# Substitutions in a nanobody directed at a putative pyridoxine/pyridoxamine 5'-phosphate oxidase

The surface covered by this nanobody spans helices, strands and loops of a putative pyridoxine/pyridoxamine 5'-phosphate oxidase from Actinomycetes. It combines aromatic and aliphatic side chains with exposed backbone and several charged residues. Every structure and binding outcome described here is computed rather than measured.

Target sequence: MSAQLPDKLKALLDSPVFVVVATAQPDGSPHASPVWIKRDGDDVLFSTTVDRRKPKNIQHDPRVSVVVVPPDSPYTYAEIRGTAEMTTEGGQELIDELSMKYTGKKYREFNPAAAQDAERLVVRITPRKIVGTL

Starting nanobody sequence: QVQLQESGGGLVQPGGSLRLSCAASGFTISDYQMSWVRQAPGEGREWVSSINSEGESTYYADSVKGRFTIARDNVKNTLYLLMDSLKSDDTAVYYCAKHTLTRLGFPILKYWGQGTQVTVSS

The predicted pose of the binder on its target:
Amino acid sequence: MSAQLPDKLKALLDSPVFVVVATAQPDGSPHASPVWIKRDGDDVLFSTTVDRRKPKNIQHDPRVSVVVVPPDSPYTYAEIRGTAEMTTEGGQELIDELSMKYTGKKYREFNPAAAQDAERLVVRITPRKIVGTL
Amino acid sequence: QVQLQESGGGLVQPGGSLRLSCAASGFTISDYQMSWVRQAPGEGREWVSSINSEGESTYYADSVKGRFTIARDNVKNTLYLLMDSLKSDDTAVYYCAKHTLTRLGFPILKYWGQGTQVTVSS
Repeated sequence: MSAQLPDKLKALLDSPVFVVVATAQPDGSPHASPVWIKRDGDDVLFSTTVDRRKPKNIQHDPRVSVVVVPPDSPYTYAEIRGTAEMTTEGGQELIDELSMKYTGKKYREFNPAAAQDAERLVVRITPRKIVGTL
Repeated sequence: QVQLQESGGGLVQPGGSLRLSCAASGFTISDYQMSWVRQAPGEGREWVSSINSEGESTYYADSVKGRFTIARDNVKNTLYLLMDSLKSDDTAVYYCAKHTLTRLGFPILKYWGQGTQVTVSS
């Protein structure tokens, strides 16, 4: 059962907005950090590599929280609660798309050290519930 | 002094067209990604469109896709927003913004202009 994103949230997600994704560690404690995202219909995508904390946490527990923080408004936010699935298919394409969206450069140009990255993952988050003050 | 000056707004009927301009001084827009953002009364700022420094990549909010076109003229140091098929929901003050990239790769949008009012009413 997926939730539909409101139009204002879709517009925000299509901008280079600041987003934090939280995952549950195996002991239940939270892990949260910023990510670049793109929207695909009602889904939210982010890129990571197989060796990072978020994919390990998602393997254990696919529930995630996505906090979207609009610029210039400290009292306004949205939280997308959802479940994540991961694939290697399209991983390099996604990180380049995200880099272009947020920085205006392909990822290797923005971060030359990326030549050494482990295998790229596409993380797809299906929304289940949306809360906040948008 | 760094400035952005938006112009080209006005009162227009639904279905009408406008061209907004944003003249930059004190910096060279060809070095930066640029955006249009709008703010209706009592609302937060809503992102409308972005264009990369070379003009080859453009991005639009779903609410304006197919109706609005972002363009840049790096020789004139000016950003444009061509607006067609205007609707009452497009009523807002429109601002242009320069992208300043943080170390984490998230842009901060810098606003140095007063904006230009677009009013769509029948």

Numbering is sequential along each chain and follows no antibody scheme. In the starting complex, the binder's CDR3 loop lies against target residues that include Pro16, Phe18, Trp36, Tyr102 and Phe110, while CDR1 and CDR2 meet the helix end around target Lys101. In the binder framework, Trp47 rests on target Asp14 and Ser15, and Glu43, Arg45 and Asp62 form salt bridges with target Lys8, Asp72 and Arg39, respectively.

Each mutant is made from, and compared with, the best design at that point, called the parent.

## Q33R

The binder bearing Q33R is predicted to bind the target far worse than the parent. Gln33 in CDR1 hydrogen-bonds to the backbone of target Lys101 and Gly104, whereas the arginine mutant cannot be placed reliably on the target. The longer, charged side chain probably overshoots backbone groups that the glutamine amide reaches comfortably. Gln33 is retained.

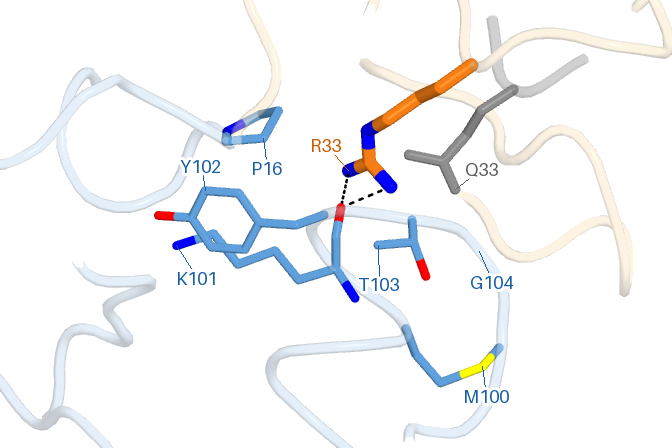
Q33R is shown with the old side chain in gray, the new one in orange, and target residues, including Lys101 and Gly104, in blue. These views use one predicted model apiece and draw its polar contacts as dashes; some don't hold up in repeat predictions, and the text doesn't count them.

## N52M

N52M greatly weakens predicted binding. Asn52 in CDR2 only grazes target Met100, yet with methionine the model finds no convincing complex. So light a contact does not explain the loss, although the position may lack room for a longer side chain. Asn52 stays.

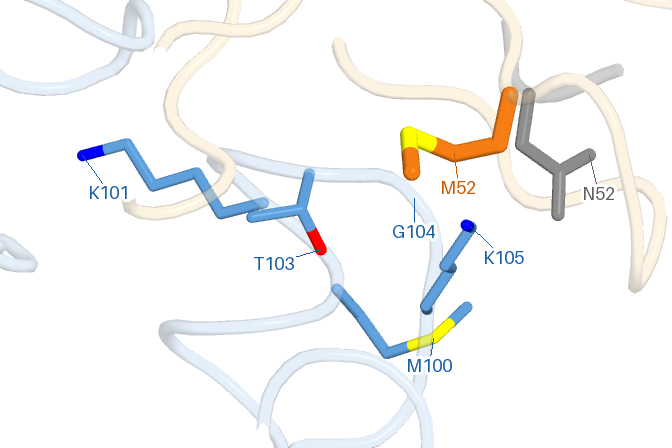
N52M is overlaid on the parent's pose beside target Met100, Lys101 and Gly104.

## F106Y

Against the parent, F106Y is predicted to make the nanobody a much poorer binder. Phe106 in CDR3 nestles among target Phe18, Pro34, Val35, Trp36 and Tyr102, and the tyrosine mutant has no dependable binding mode. Tyrosine adds only a hydroxyl, which suggests that this largely nonpolar pocket lacks either the space or a hydrogen-bond partner for it. The substitution is dropped.

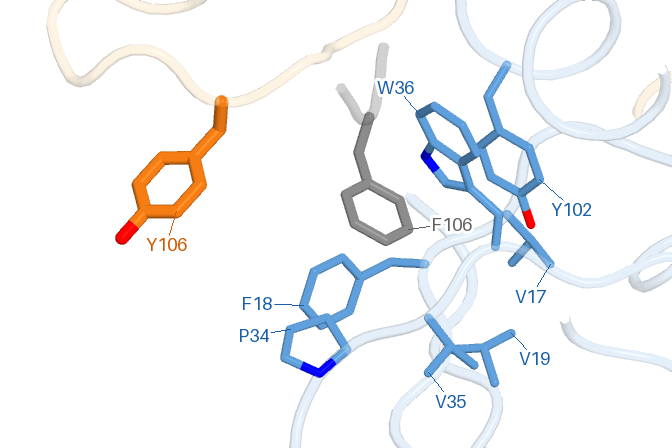
F106Y is overlaid on the parent's pose among target Phe18, Pro34, Val35, Trp36 and Tyr102.

## L101T

In the presence of L101T, modelled binding appears sharply diminished. Binder Leu101 in CDR3 lies against target Thr103 and Phe110, but with threonine the placement of the nanobody becomes uncertain. A shorter, more polar side chain presumably cannot cover the same nonpolar surface. Leu101 is kept.

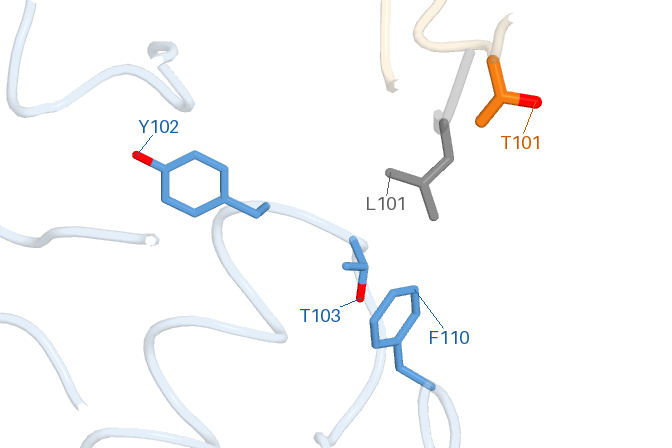
L101T is superimposed on the parent's pose near target Tyr102, Thr103 and Phe110.

## H99M

H99M is expected to strongly disfavor complex formation. His99, at the base of CDR3, makes only marginal contact with target Pro16, and the methionine mutant yields no trustworthy complex. The contacts leave this result unexplained, though the histidine may help to shape the loop. The parent is unchanged.

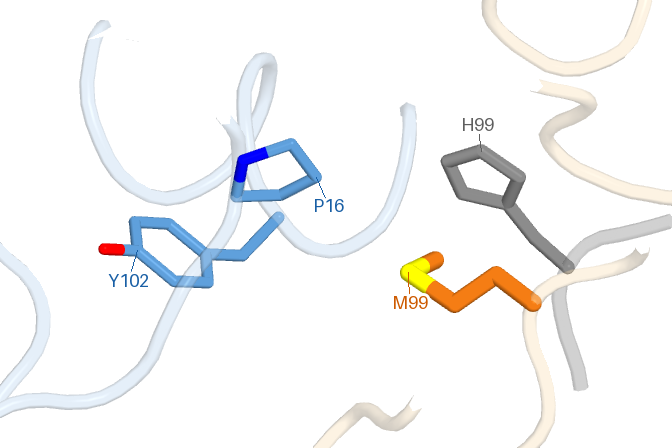
H99M is shown with target Pro16 and Tyr102.

## L101Y

If L101Y is introduced, the parent is predicted to remain by far the better binder. The fit of binder Leu101 against target Thr103 and Phe110 again gives way to a poorly defined complex. Since both the smaller threonine and the larger tyrosine fare badly, the site appears to suit a medium-sized, fully nonpolar side chain. Leucine stays in place.

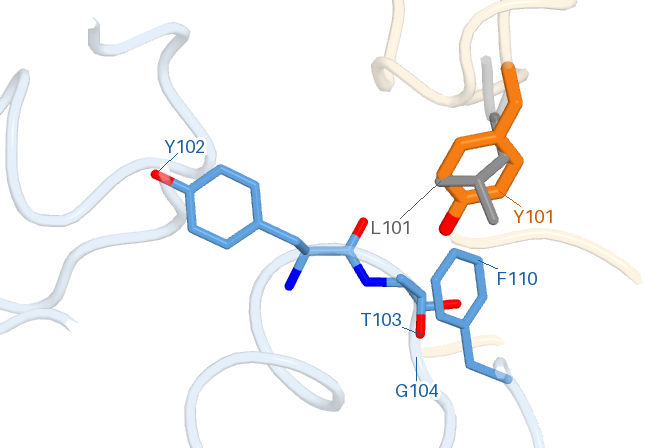
L101Y is overlaid on the parent's pose beside target Thr103 and Phe110.

## L109F

The binder bearing L109F is predicted to hold the target better than the parent does. Leu109 in CDR3 has no persistent contact with the target, whereas Phe109 settles against target Pro16. Aromatic faces pair well with proline rings, and this added packing plausibly accounts for the gain. The L109F mutant becomes the parent.

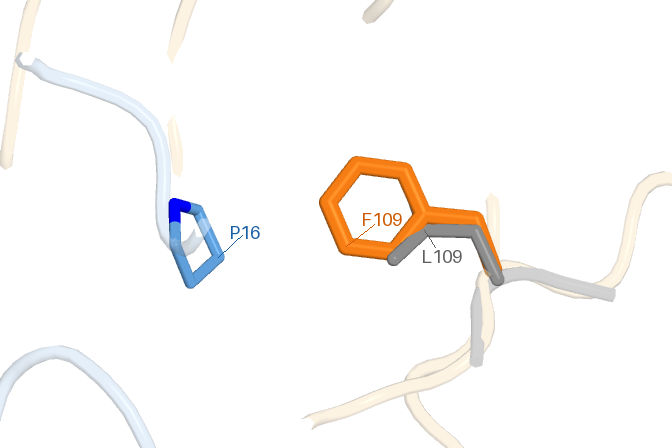
L109F is shown with target Pro16.

## P107N

P107N severely weakens computed binding. Pro107 in CDR3 rests against target Pro16 and Tyr102, while the asparagine mutant adopts no reliable orientation. Asparagine is polar and lacks proline's backbone restraint, so it may both give up packing and loosen the loop next to binder Phe106. Pro107 is retained.

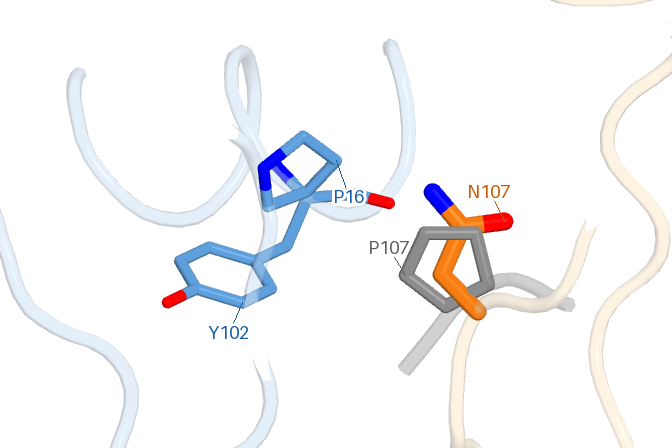
P107N is superimposed on the parent's pose with target Pro16 and Tyr102.

## H99F

Relative to the parent, H99F is predicted to give a far poorer binder. Binder His99 only brushes target Pro16, but phenylalanine, like methionine, leaves the complex unresolved. Both replacements are nonpolar, so the polarity or particular shape of the imidazole may matter in a way that the target contacts do not reveal. The substitution is not kept.

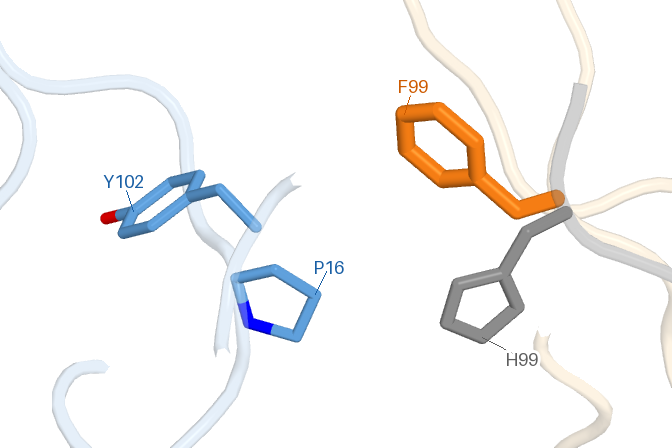
H99F is overlaid on the parent's pose near target Pro16 and Tyr102.

## E56D

With E56D present, predicted binding appears enhanced. Glu56 in CDR2 makes no sustained target contact, and Asp56 only just reaches target Met100. This hardly explains the improvement, although the shorter side chain may hold the same charge in a more favorable place. E56D joins L109F in the parent.

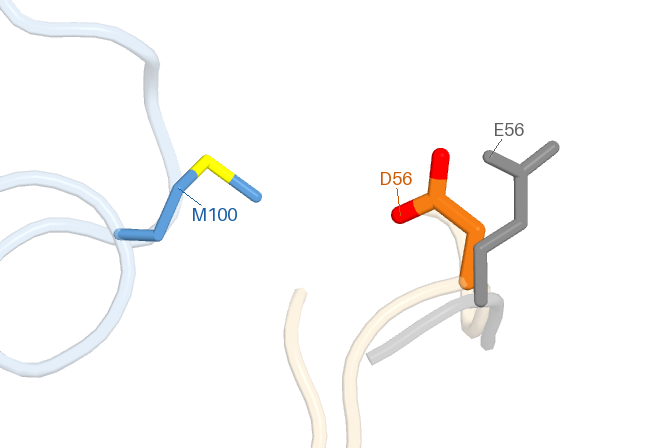
E56D is shown with target Met100.

## N52F

N52F is predicted to heavily disfavor complex formation. In this parent, binder Asn52 lightly touches target Met100 and Gly104, and with phenylalanine no credible arrangement emerges. Together with N52M, this suggests that a small polar side chain fits beside the helix end much better than a large hydrophobic one. Asn52 is again retained.

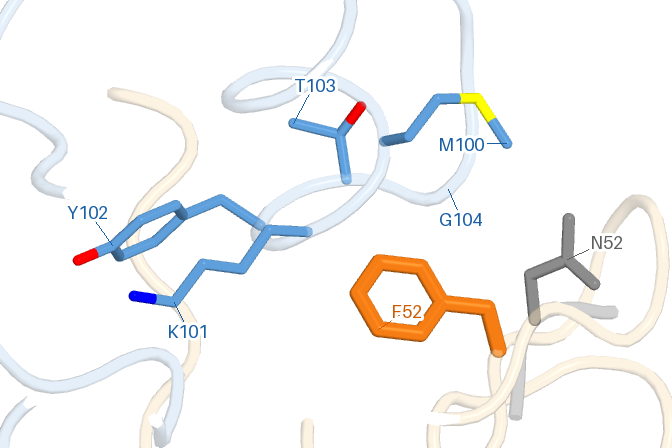
N52F is shown beside the target segment from Met100 to Gly104.

## G105Q

If G105Q is made, the parent is expected to remain much the better binder. Gly105 in CDR3 hydrogen-bonds through its backbone to target Trp36, whereas the glutamine mutant cannot be positioned with confidence. A side chain here may crowd the close approach to the target or restrict a loop conformation that glycine allows. Gly105 stays.

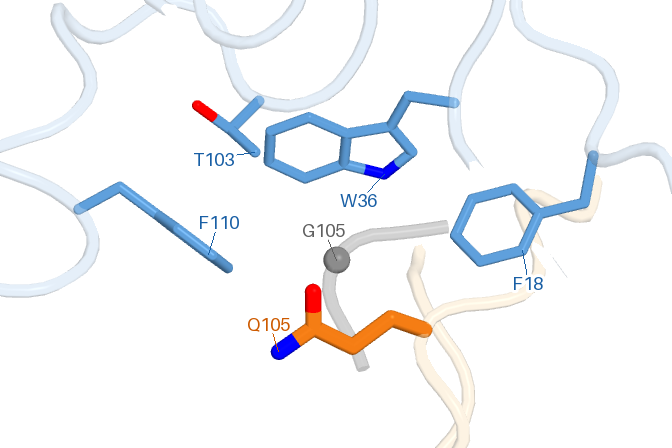
G105Q is shown with target Phe18, Trp36, Thr103 and Phe110.

## R103Y

The binder bearing R103Y is modelled as binding far worse than the parent. Arg103 in CDR3 has no stable target contact, yet the tyrosine mutant lacks a well-defined complex. The interface offers no explanation, and an indirect effect on loop shape or charge is only a possibility. Arg103 is kept.

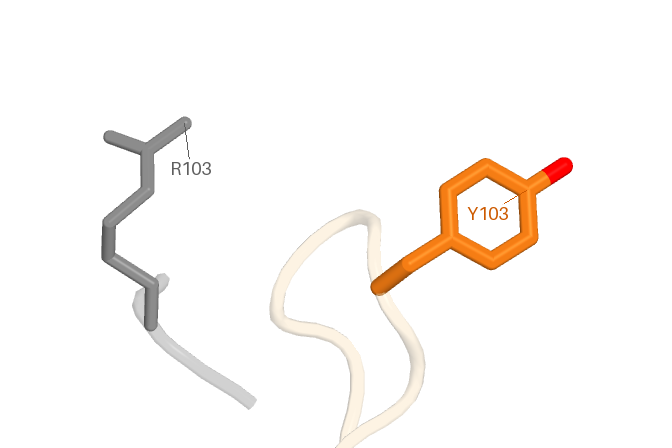
R103Y is overlaid on the parent's pose, with no target residue close enough to be drawn.

## G105M

G105M greatly weakens predicted binding. The parent's backbone hydrogen bond from Gly105 to target Trp36 gives way to an uncertain binding mode. Nonpolar methionine fares as badly as polar glutamine, which points to bulk or backbone geometry as the likely difficulty. The parent keeps its glycine.

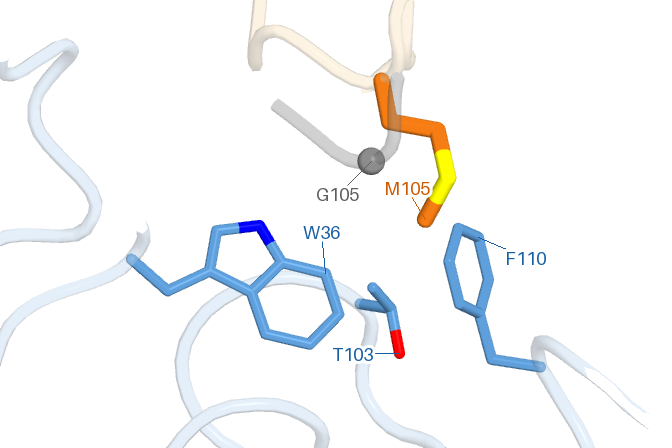
G105M is superimposed on the parent's pose near target Trp36, Thr103 and Phe110.

## S57Y

Against the parent, S57Y is predicted to make the nanobody a better binder. Ser57 in CDR2 scarcely reaches target Met100, while Tyr57 packs against it, a favorable pairing of an aromatic ring with methionine. Elsewhere, binder Asn52 gains a hydrogen bond to the backbone of target Gly104, and binder Tyr59 gains contact with target Pro16. The ring may therefore help to seat CDR2 as a whole. S57Y is carried forward with E56D and L109F.

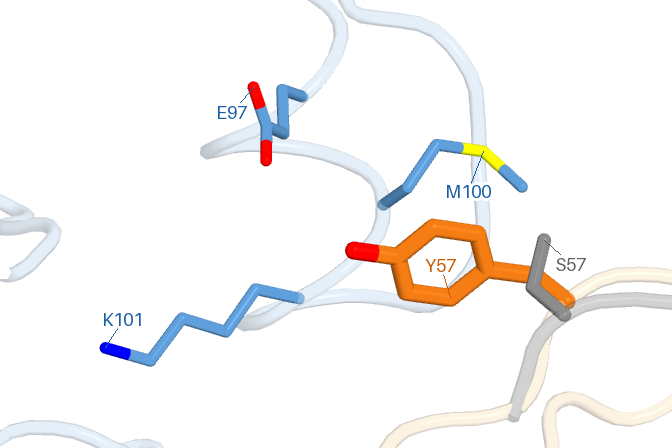
S57Y is shown with target Glu97, Met100 and Lys101.

## G105M in the Tyr57 parent

In the presence of G105M, modelled binding appears diminished relative to the updated parent. This time the complex remains defined, and binder Met105 keeps the backbone hydrogen bond to target Trp36 while packing against that residue and target Phe110. Binder Leu104 also gains contact with target Phe18. Meanwhile, binder Gln33 trades its hydrogen bond to the backbone of target Lys101 for one to the backbone of Tyr102, and comes to lie against target Thr103.

These changes suggest that making room for methionine shifts the interface at a cost greater than the added packing repays. The penalty is milder than before, possibly because Tyr57 steadies the complex, but Gly105 is retained.

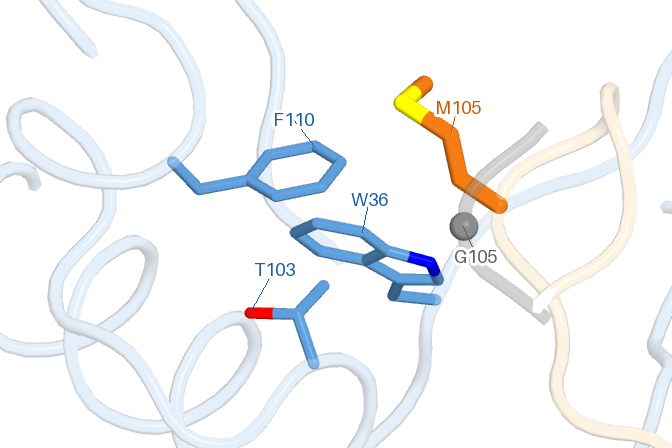
G105M is shown with target Trp36, Thr103 and Phe110.

## Y57E

Y57E is expected to strongly disfavor complex formation. Where binder Tyr57 lies against target Met100, Glu57 only skims it. Binder Asn52 loses its hydrogen bond and packing with target Gly104, and binder Tyr59 parts from target Pro16, although binder Gln33 gains packing against Gly104. The contacts that arrive with tyrosine thus leave with it, supporting a role for the ring in seating CDR2. Repulsion from nearby target Glu97 may add to the penalty. Tyr57 stays.

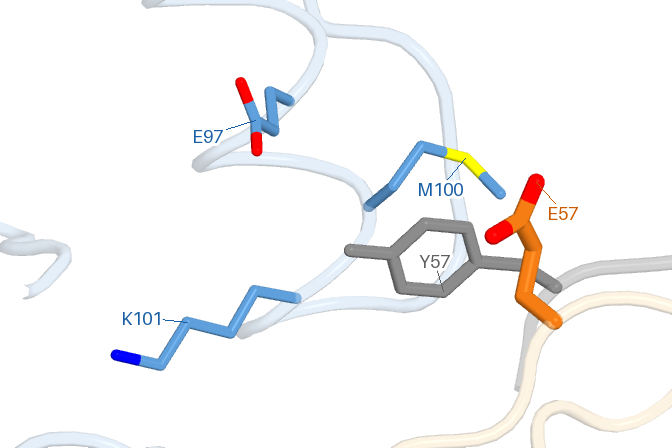
Y57E is shown with target Glu97, Met100 and Lys101.

## E56D+S57Y+L109F

The best design in the series carries E56D+S57Y+L109F. It is predicted to bind far better than the starting nanobody, and its interface is modelled with confidence.

Final nanobody sequence: QVQLQESGGGLVQPGGSLRLSCAASGFTISDYQMSWVRQAPGEGREWVSSINSEGDYTYYADSVKGRFTIARDNVKNTLYLLMDSLKSDDTAVYYCAKHTLTRLGFPIFKYWGQGTQVTVSS

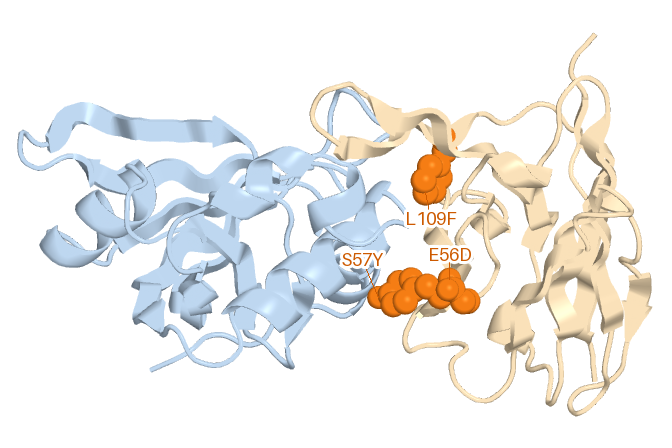
The whole final complex is shown with the target in pale blue, the binder in pale orange, and the side chains of E56D+S57Y+L109F as orange spheres.

## What the target wants from a binder

The predictions favor a closely fitted, nonpolar CDR3 face. Binder Phe106 occupies the pocket formed by target Phe18, Pro34, Val35, Trp36 and Tyr102. Binder Leu101 supplies a medium aliphatic side chain for target Thr103 and Phe110, while the rings of binder Pro107 and Phe109 cover target Pro16. Glycine is preferred at binder position 105, whose backbone bonds to target Trp36.

At the target's helix end, the predictions favor amides for the backbone and aromatic rings for the side chains. Binder Gln33 bonds to the backbone of target Lys101 and Gly104, and binder Asn52 to that of Gly104. Binder Tyr57 covers target Met100, and binder Tyr59 meets target Pro16 and Lys101. Aspartate is preferred to glutamate at binder position 56, for unclear reasons. In the framework, Trp47 keeps its packing and Arg45 and Asp62 their salt bridges, although Asp62 also lies near the like charge of target Asp14. No mutant tests these framework positions.

The predictions argue against a hydroxyl on binder Phe106, large hydrophobic residues at 52, arginine at 33, glutamate at 57, threonine or tyrosine at 101, long side chains at 105 and asparagine at 107. They also favor keeping binder His99 and Arg103, which have little or no contact with the target. Added packing appears to help where an aromatic ring reaches an underused nonpolar surface while the existing hydrogen bonds stay in place.